Biochemist: What catches my eye on this target is a tryptophan, the only one in its sequence, on a helix that the binder lies against. The target is a tail assembly chaperone from Amycolatopsis, perhaps only one domain of it. Its sequence is MTNTYSLDSLKADLDKEFAPLKLEVAGEELVLRNLMRVGEKDREAVLGALKAVEALNIDEENTSPEDISVLARHIETILVIVTANGKGQKLADAVNGDVALSMRIVELWVEATQPGEAENSPA
The binder is a 63-residue miniprotein, and it starts as MKGFEKLSKEEKKEAIRIKFREALDRKKEAKKDGSEKAKAKVAVNVIDMIRYQALEPEVEREN

Predicted structure:
């Protein structure tokens, strides 16, 4: 293999370095990409959603259930953007506005895609 | 992050890792308390984690 390279093998190496979250949805494996693996337009869209969240001025001490629901909508937007192969709408349909579910998925996603190698994992 | 733009590329990467880890630790601490107020703390810190992660691609593109 040292004298032959394929695009697929290079992508596999990057998937090890910048791990995604893989989530089974309705019998299909969806890939929620690491932010290092998204294109510039998708990254800018994520930043736009984060700016919308910042504008809510959500405060740990003064947060309503309505605030959490609005936050969850922006979180769902981020999850849709980072889902590979145009499958974000399938994820959104499955979540179907379930705030607790979207929050759980995003927790898993940020931990799976975290910067650097904070913990050892068996490989 | 205060003073972030003046940091070198490697210092920026380190600051991102540190800030992400601080938010992760606050989220883990908040989850130990199952109250409704703790859910807001979890949410705020998850947002911070995403914000710090989103800086990585931009820093990597710097010369």
């Amino acid at each position: 293999m040292t004298n032959t390279y394929s695009l697929d093998s290079l992508k596999a190496d990057l998937d090890k370095e910048f791990a995604p979250l893989k989530l089974e949805v309705a019998g299909e494996e969806l890939v929620l990409r690491n932010l290092m693996r998204v294109g510039e337009k998708d990254r800018e869209a994520v930043l736009g959603a984060l700016k919308a969240v910042e504008a809510l001025n959500i405060d740990e001490e003064n947060t309503s259930p309505e605030d959490i629901s609005v936050l969850a909508r922006h979180i769902e937007t981020i999850l849709v953007i980072v889902t590979a192969n145009g499958k974000g709408q399938k994820l959104a349909d499955a979540v179907n506005g379930d705030v607790a579910l979207s929050m759980r998925i995003v927790e898993l996603w940020v931990e799976a895609t975290q910067p650097g190698e904070a913990e050892n994992s068996p490989a | 992050m205060k003073g972030f733009e003046k940091l070198s590329k490697e210092e920026k990467k380190e600051a991102i890792r540190i800030k992400f880890r601080e938010a992760l630790d606050r989220k883990k601490e908040a989850k130990k308390d199952g109250s409704e107020k703790a859910k807001a703390k979890v949410a705020v810190n998850v947002i911070d984690m995403i914000r710090y992660q989103a800086l990585e691609p931009e820093v990597e593109r710097e010369n």
Which residues surround that tryptophan?

Structural biologist: It is the target's Trp109, with Val110 beside it and Leu50 close by. The binder's Ile50 packs against all three. Around them lie a greasy surface including Val53, Leu71 and Ile75, an acidic stretch with Glu107 and Glu111, and a loop containing Gln114 and Pro115. Two binder helices cover the site. Nobody has made or tested any of these binders: the structures are computed, and so are the effects on binding.

Biochemist: Then the starting design is our first running best. Take A43M, in helix 2, a small side chain exchanged for a long nonpolar one. Is it a favourable change for binding?

Structural biologist: Neutral, by prediction: neither favourable nor harmful, so the starting design stays the running best. Ala43 makes only marginal contact with the target's Ile68, Leu71 and Met103. Met43 packs against all three and Ala72 as well. The extra nonpolar contact seems to bring no net gain, and the contacts don't say why.

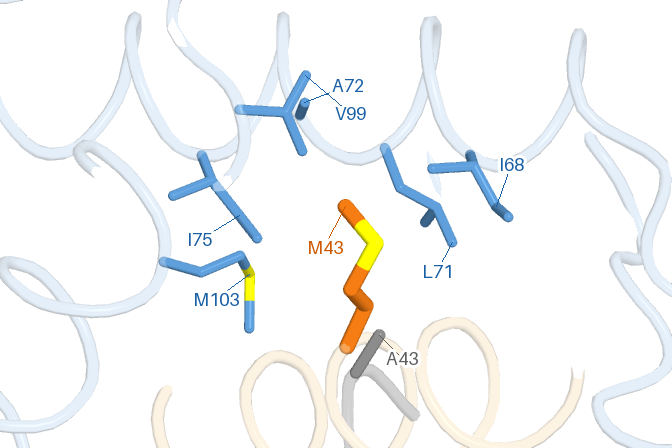
Close-up of A43M, with the old side chain in gray, the new one in orange and the target's Ile68, Leu71, Ala72, Ile75, Val99 and Met103 in blue. Each close-up shows one of several predicted models, with close polar atoms joined by dashes; only those that persist from model to model count as bonds in the text.

Biochemist: Next is a double mutant, A43T + M49F, both in helix 2. Is it predicted to strengthen or weaken binding?

Structural biologist: Predicted to weaken it, and by a lot, so it is dropped. Met49 packs on the target's Val110 in the running best, while Ala43 sits near Leu71. The model cannot place the mutant reliably, so there are no new contacts to read. Threonine brings polarity to a greasy area and phenylalanine brings bulk; either might be to blame, and the pair doesn't tell us which.

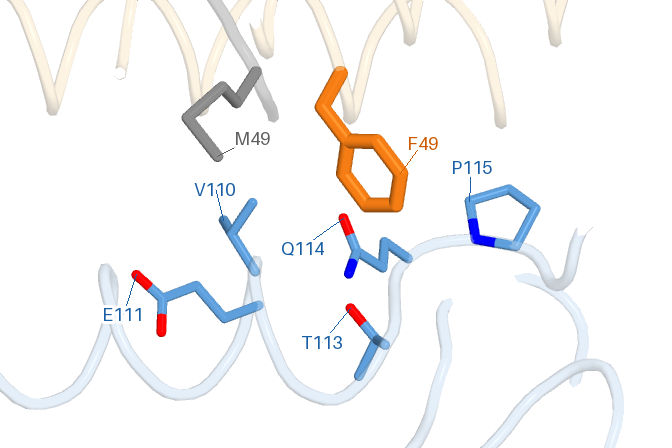
Close-up of M49F, with the target's Val110, Glu111, Thr113, Gln114 and Pro115.

Biochemist: K31S + Q53H touches both helices, Lys31 in helix 1 and Gln53 in helix 2. Is it true that this pair would leave binding unaffected?

Structural biologist: No, binding is predicted to drop, and the running best is unchanged. Lys31 forms a salt bridge with the target's Glu107, despite having Arg104 nearby; Ser31 has no lasting contact. Gln53 hydrogen-bonds to Thr113 and to the backbone of Val110 and Thr113, and packs on Pro115. His53 still bonds to Thr113, side chain and backbone, and adds Asn34 and the backbone of Leu35, but gives up Val110 and Pro115. The lost charge pair is a plausible cause, though the histidine may share the blame.

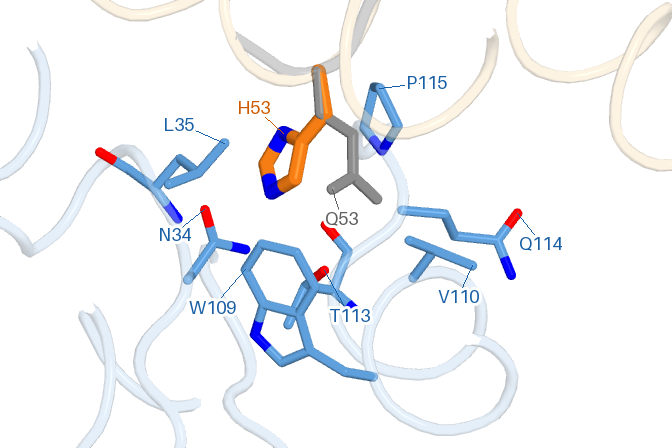
Close-up of Q53H, with the target's Asn34, Leu35, Trp109, Val110, Thr113, Gln114 and Pro115.

Biochemist: K41P puts a proline near the start of helix 2. Does that mutant bind more tightly or more loosely than the running best?

Structural biologist: Much more loosely, according to the prediction, so it is not kept. Lys41 has only a glancing contact with the target's Glu60, so little is lost there directly. The likelier problem is the helix itself: proline has no backbone N-H to give to a helical hydrogen bond. The model finds no dependable placement for this mutant.

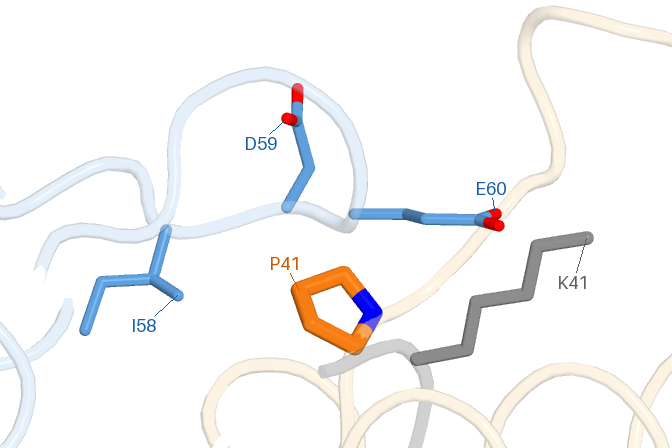
Close-up of K41P, with the target's Ile58, Asp59 and Glu60.

Biochemist: Give me a call on V46Y + R61Q, both in helix 2: keep, cut or indifferent?

Structural biologist: Cut; predicted binding worsens sharply. Val46 packs on the target's Val106 and Val110. Tyr46 trades Val106 for Glu107 and Glu111, and hydrogen-bonds to Glu111. Arg61, which sits near the like-charged Arg43, becomes a glutamine with no lasting contact. Meanwhile the whole binder shifts, and Phe20 loses Pro115 while Leu24 loses Glu111. Tyrosine may simply be too large for valine's place, but the two mutations aren't separated.

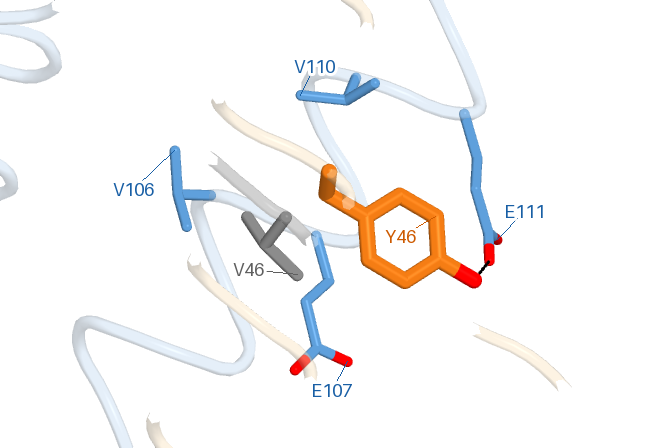
Close-up of V46Y, with the target's Val106, Glu107, Val110 and Glu111.

Biochemist: How would you evaluate the effect of I47V + R51P, again in helix 2, on affinity?

Structural biologist: Predicted affinity decreases by a large margin, and the starting design remains the running best. Ile47 packs on the target's Val53, Leu71 and Ile75, and Arg51 lies against Leu50. The mutant has no trustworthy pose. Valine is only a little smaller than isoleucine, so proline within the helix is the stronger suspect, but that is inference from a pair.

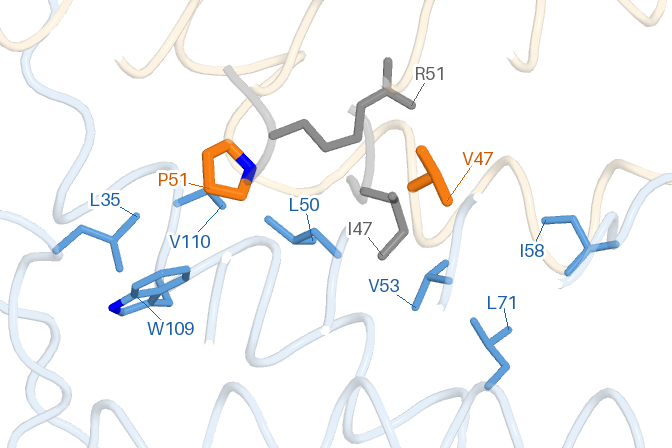
Close-up of I47V + R51P, with the target's Leu35, Leu50, Val53, Ile58, Leu71, Trp109 and Val110.

Biochemist: A54M is another alanine-to-methionine change, further along helix 2. Is it favourable?

Structural biologist: Yes, favourable by prediction, and it becomes the new running best. Ala54 only grazes the target's Leu35, Leu47 and Leu50. Met54 packs firmly on Leu35, Arg43, Val46 and Leu47. Nearby, Ile47 gains Leu50 but gives up Leu71, and Arg61 now pairs with Glu40 while Glu58 loses its salt bridge to Arg43. The probable reason is size: a longer nonpolar side chain covers greasy surface that alanine leaves open.

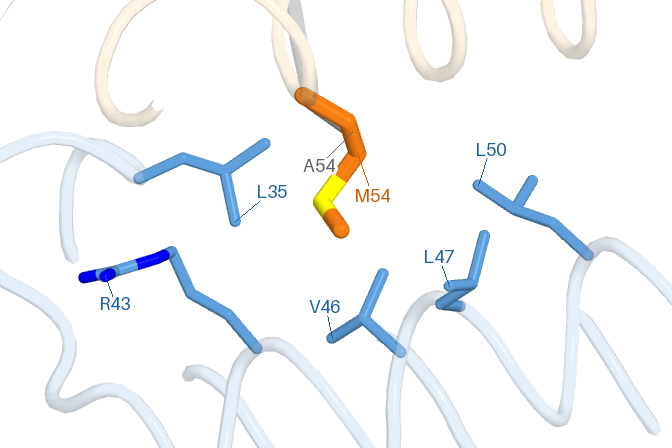
Close-up of A54M, with the target's Leu35, Arg43, Val46, Leu47 and Leu50.

Biochemist: With Met54 in place, consider F20E + E56Y, one mutation in each helix. Would it strengthen or weaken binding?

Structural biologist: It is predicted to weaken it severely, so the Met54 design stands. Phe20 packs on the target's Gln114 and Pro115, and Glu56 on Met36 and Pro115, so both mutations fall around the same proline. The modelled complex is too uncertain to show what replaces those contacts. Swapping an aromatic ring for a charged group at 20 probably hurts, but Tyr56 could contribute too.

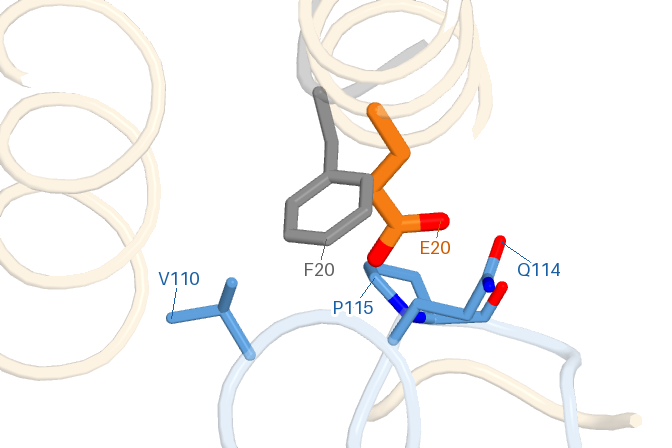
Close-up of F20E, the variant laid onto the earlier design's pose, with the target's Val110, Gln114 and Pro115.

Biochemist: M54I + R61Y changes the new methionine and an arginine near the end of helix 2. Would that leave binding unaffected?

Structural biologist: No, predicted binding would fall steeply, and the mutant is discarded. Met54 holds the Leu35, Arg43, Val46 and Leu47 patch, while Arg61 forms a salt bridge with the target's Glu40. Tyr61 cannot supply that positive charge, and Ile54 has less reach. Either loss could matter; with no reliable pose, I can't divide the blame.

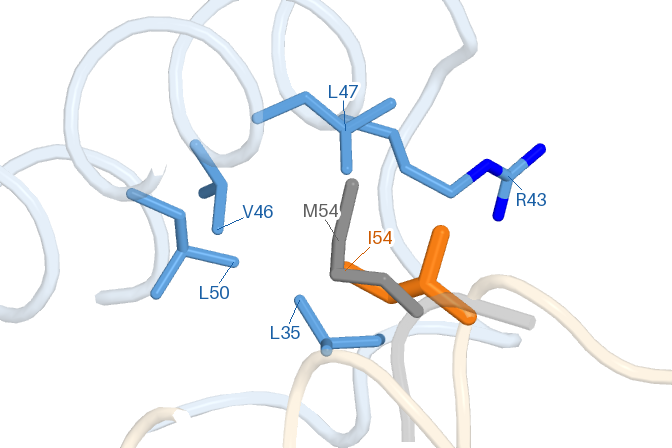
Close-up of M54I, with the target's Leu35, Arg43, Val46, Leu47 and Leu50.

Biochemist: A40G removes a single methyl group in helix 2. More tightly or more loosely than the running best?

Structural biologist: Far more loosely, the prediction says, so Ala40 stays. It packs on the target's Thr63, a contact glycine has no side chain to make. Glycine also makes a helix more flexible, which may be the larger cost for so small an edit. The model settles on no clear arrangement for the mutant.

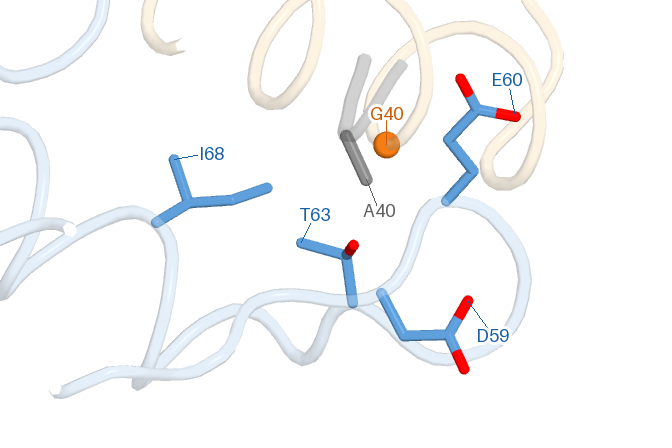
Close-up of A40G, with the target's Asp59, Glu60, Thr63 and Ile68.

Biochemist: Now K27S, in helix 1, which exchanges a positive charge for a small polar group. Keep, cut or indifferent?

Structural biologist: Indifferent; predicted binding is flat, and the running best keeps its lysine. Lys27 forms salt bridges with the target's Glu107 and Glu111, and Ser27 makes no lasting contact. Losing them at so little cost is notable. Perhaps Lys31, which also pairs with Glu107, supplies enough positive charge here.

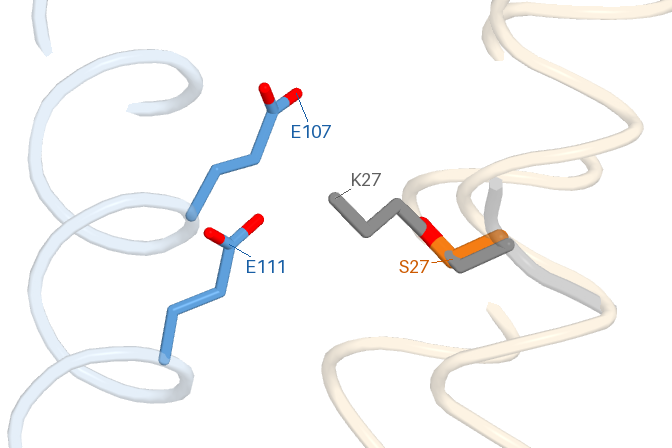
Close-up of K27S, with the target's Glu107 and Glu111.

Biochemist: Back to position 43, with A43I. What is its effect on affinity?

Structural biologist: A large predicted decrease, so alanine remains. That is puzzling from the contacts: Ala43 packs on the target's Leu71, and Ile43 keeps that contact and adds Met103. Size alone is a poor explanation, because methionine is also much larger than alanine and came out neutral here. The contacts leave this one unexplained.

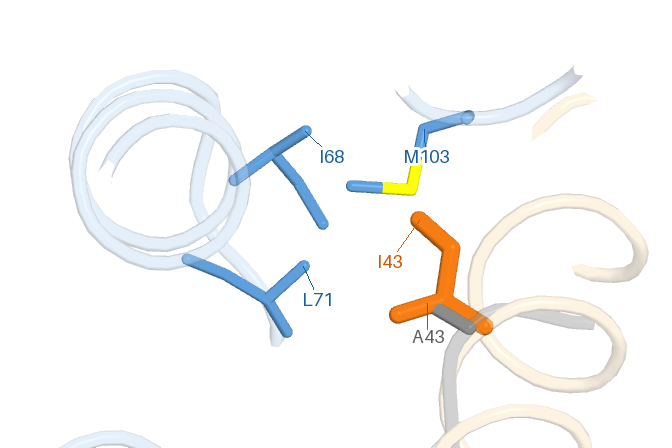
Close-up of A43I, with the target's Ile68, Leu71 and Met103.

Biochemist: E56D keeps the negative charge in helix 2 but shortens the side chain by one carbon. Favourable or not?

Structural biologist: Unfavourable, with a large predicted loss, so Glu56 is retained. Glu56 packs on the target's Met36 and Pro115; Asp56 loses Met36 and only brushes Pro115. Pro57 also leaves Met36, and Gln53 loses its hydrogen bond to the backbone of Val110. A few new contacts, such as Ala40 with Ile68, don't make up for this. Shorter reach is the simplest explanation.

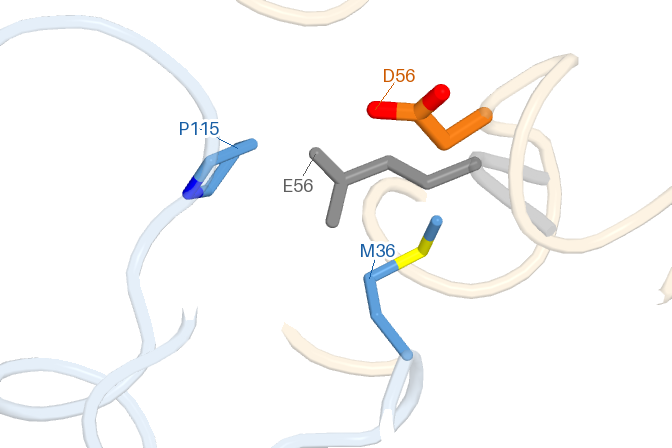
Close-up of E56D, with the target's Met36 and Pro115.

Biochemist: What about E56I + E60M, which turns two acidic residues of helix 2 nonpolar? Stronger or weaker?

Structural biologist: Weaker, by prediction, though not as drastically as E56D; the running best holds. Ile56 still packs on the target's Met36 but loses Pro115. Met60 touches Met36, just as Glu60 does. So more nonpolar character beside Met36 isn't enough to help. The lost Pro115 contact is a reasonable suspect, though the pair leaves Met60's share open.

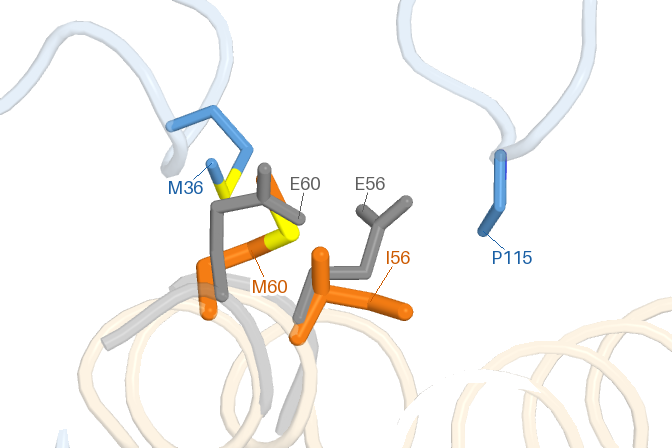
Close-up of E56I + E60M, with the target's Met36 and Pro115.

Biochemist: F20W + R51Q puts a larger aromatic in helix 1 and a neutral side chain in helix 2. Would binding be unaffected?

Structural biologist: No, binding is predicted to rise, and this double mutant becomes the running best. Phe20 packs on the target's Gln114 and Pro115; Trp20 keeps both and adds Glu111. Gln51 still packs on Leu50, as Arg51 does. Ile16 also gains Pro115, and Glu56 gains a hydrogen bond to the backbone of Gly116. Tryptophan's larger aromatic surface probably helps, but the gain belongs to the pair until each mutation is modelled alone.

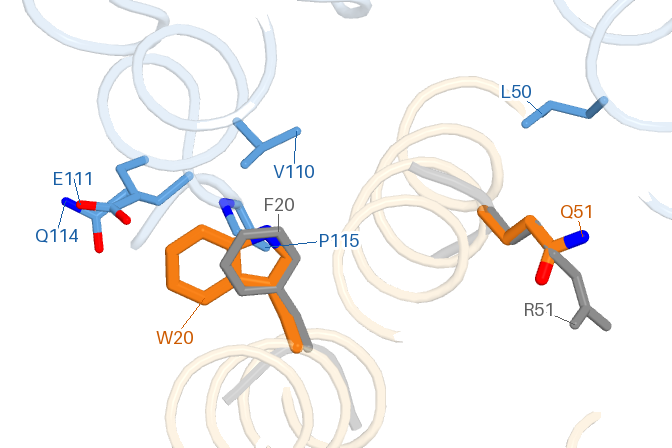
Close-up of F20W + R51Q, with the target's Leu50, Val110, Glu111, Gln114 and Pro115.

Biochemist: On that background, V42M + E60S, both in helix 2. Tighter or looser than the running best?

Structural biologist: Much looser, as predicted, so neither mutation is carried forward. Val42 hardly meets the target's Glu107, and Glu60 packs on Met36. Serine is shorter and would probably lose Met36, but that seems a small loss for so large an effect. With no firm pose for the mutant, the contacts don't account for it.

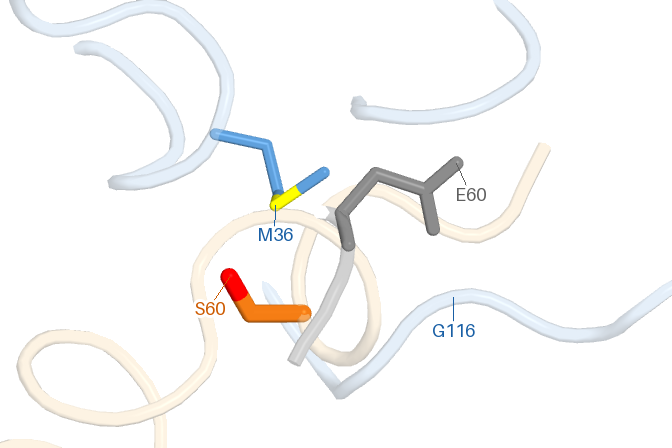
Close-up of E60S, the variant laid onto the earlier design's pose, with the target's Met36 and Gly116.

Biochemist: Your call on K31E + A40P, a charge reversal in helix 1 and a proline in helix 2?

Structural biologist: Cut; binding is predicted to worsen greatly. Lys31 pairs with the target's Glu107, where a glutamate would meet like charge. Ala40 packs on Thr63, and proline there is likely to disturb the helix. Both are credible causes, and the model gives neither a trustworthy pose nor a way to separate them.

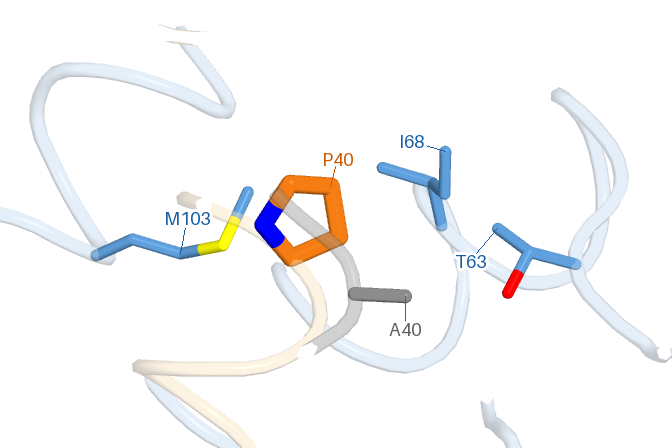
Close-up of A40P, with the target's Thr63, Ile68 and Met103.

Biochemist: A43M comes up again, now with Met54, Trp20 and Gln51 in place. What does it do to affinity?

Structural biologist: No discernible effect is predicted, so the running best keeps Ala43. Met43 holds the target's Leu71 and adds Met103 and Val106. Arg17 also packs on Gly116, Glu117 and Ala118, while Ile47 loses Ile75. Gains and losses may roughly cancel, in keeping with the neutral result on the starting design.

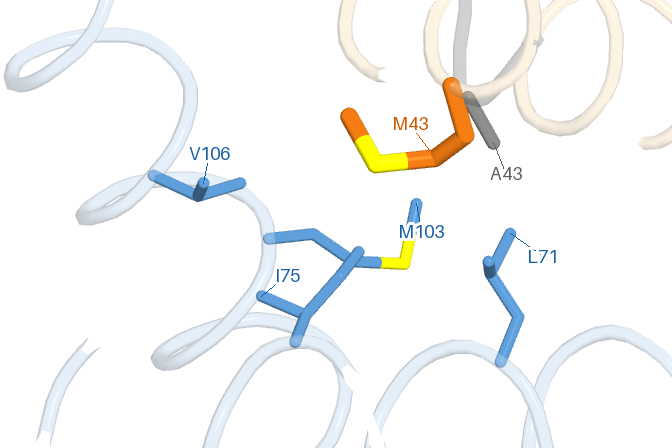
Close-up of A43M, with the target's Leu71, Ile75, Met103 and Val106.

Biochemist: So which design comes out on top?

Structural biologist: The one carrying F20W, R51Q and A54M, predicted to bind better than the start, with a confidently modelled interface. Its sequence is MKGFEKLSKEEKKEAIRIKWREALDRKKEAKKDGSEKAKAKVAVNVIDMIQYQMLEPEVEREN

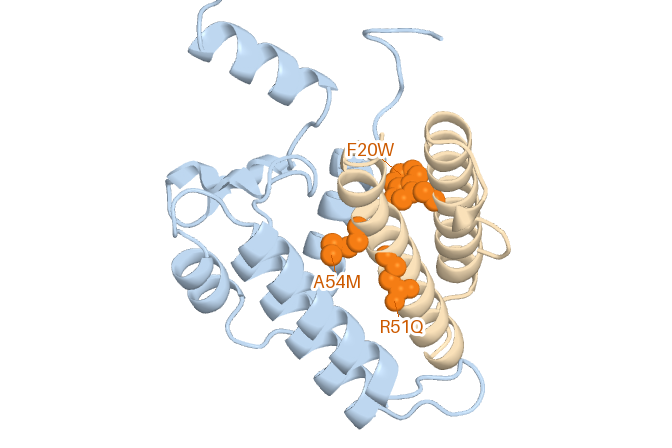
The whole final complex, with the target in pale blue, the binder in pale orange and the side chains that differ from the start as orange spheres.

Biochemist: What, then, does this target want from a binder?

Structural biologist: The predictions favor a nonpolar centre on helix 2. Ile47 and Ile50 cover the target's Leu50, Val53, Ile75, Trp109 and Val110, and Val46 meets Val106. Position 54 wants a long nonpolar side chain against Leu35, Val46 and Leu47; methionine beat alanine there on its own.

Near Pro115, they favor a large aromatic at 20, with tryptophan the best seen, though it arrived with R51Q. Position 56 wants glutamate: aspartate alone fails badly, and isoleucine and tyrosine appear only in weakened pairs. Gln53 suits the polar spot at Thr113, although its histidine replacement was tested only alongside K31S.

Facing Glu107, a lysine at 31 looks worth keeping, since both pairs that removed it lost ground. Lys27 appears dispensable by itself. Arg61 pairs with Glu40, but its replacements were never isolated, nor were those of Glu60.

As for what to avoid, keep alanine at 40, where even glycine is costly. At 43, alanine or methionine is acceptable and isoleucine is not. Keep proline out of helix 2's tested positions: K41P fails alone, and the pairs with proline at 40 or 51 fail too. More contact is no guarantee of better predicted binding, as position 43 shows.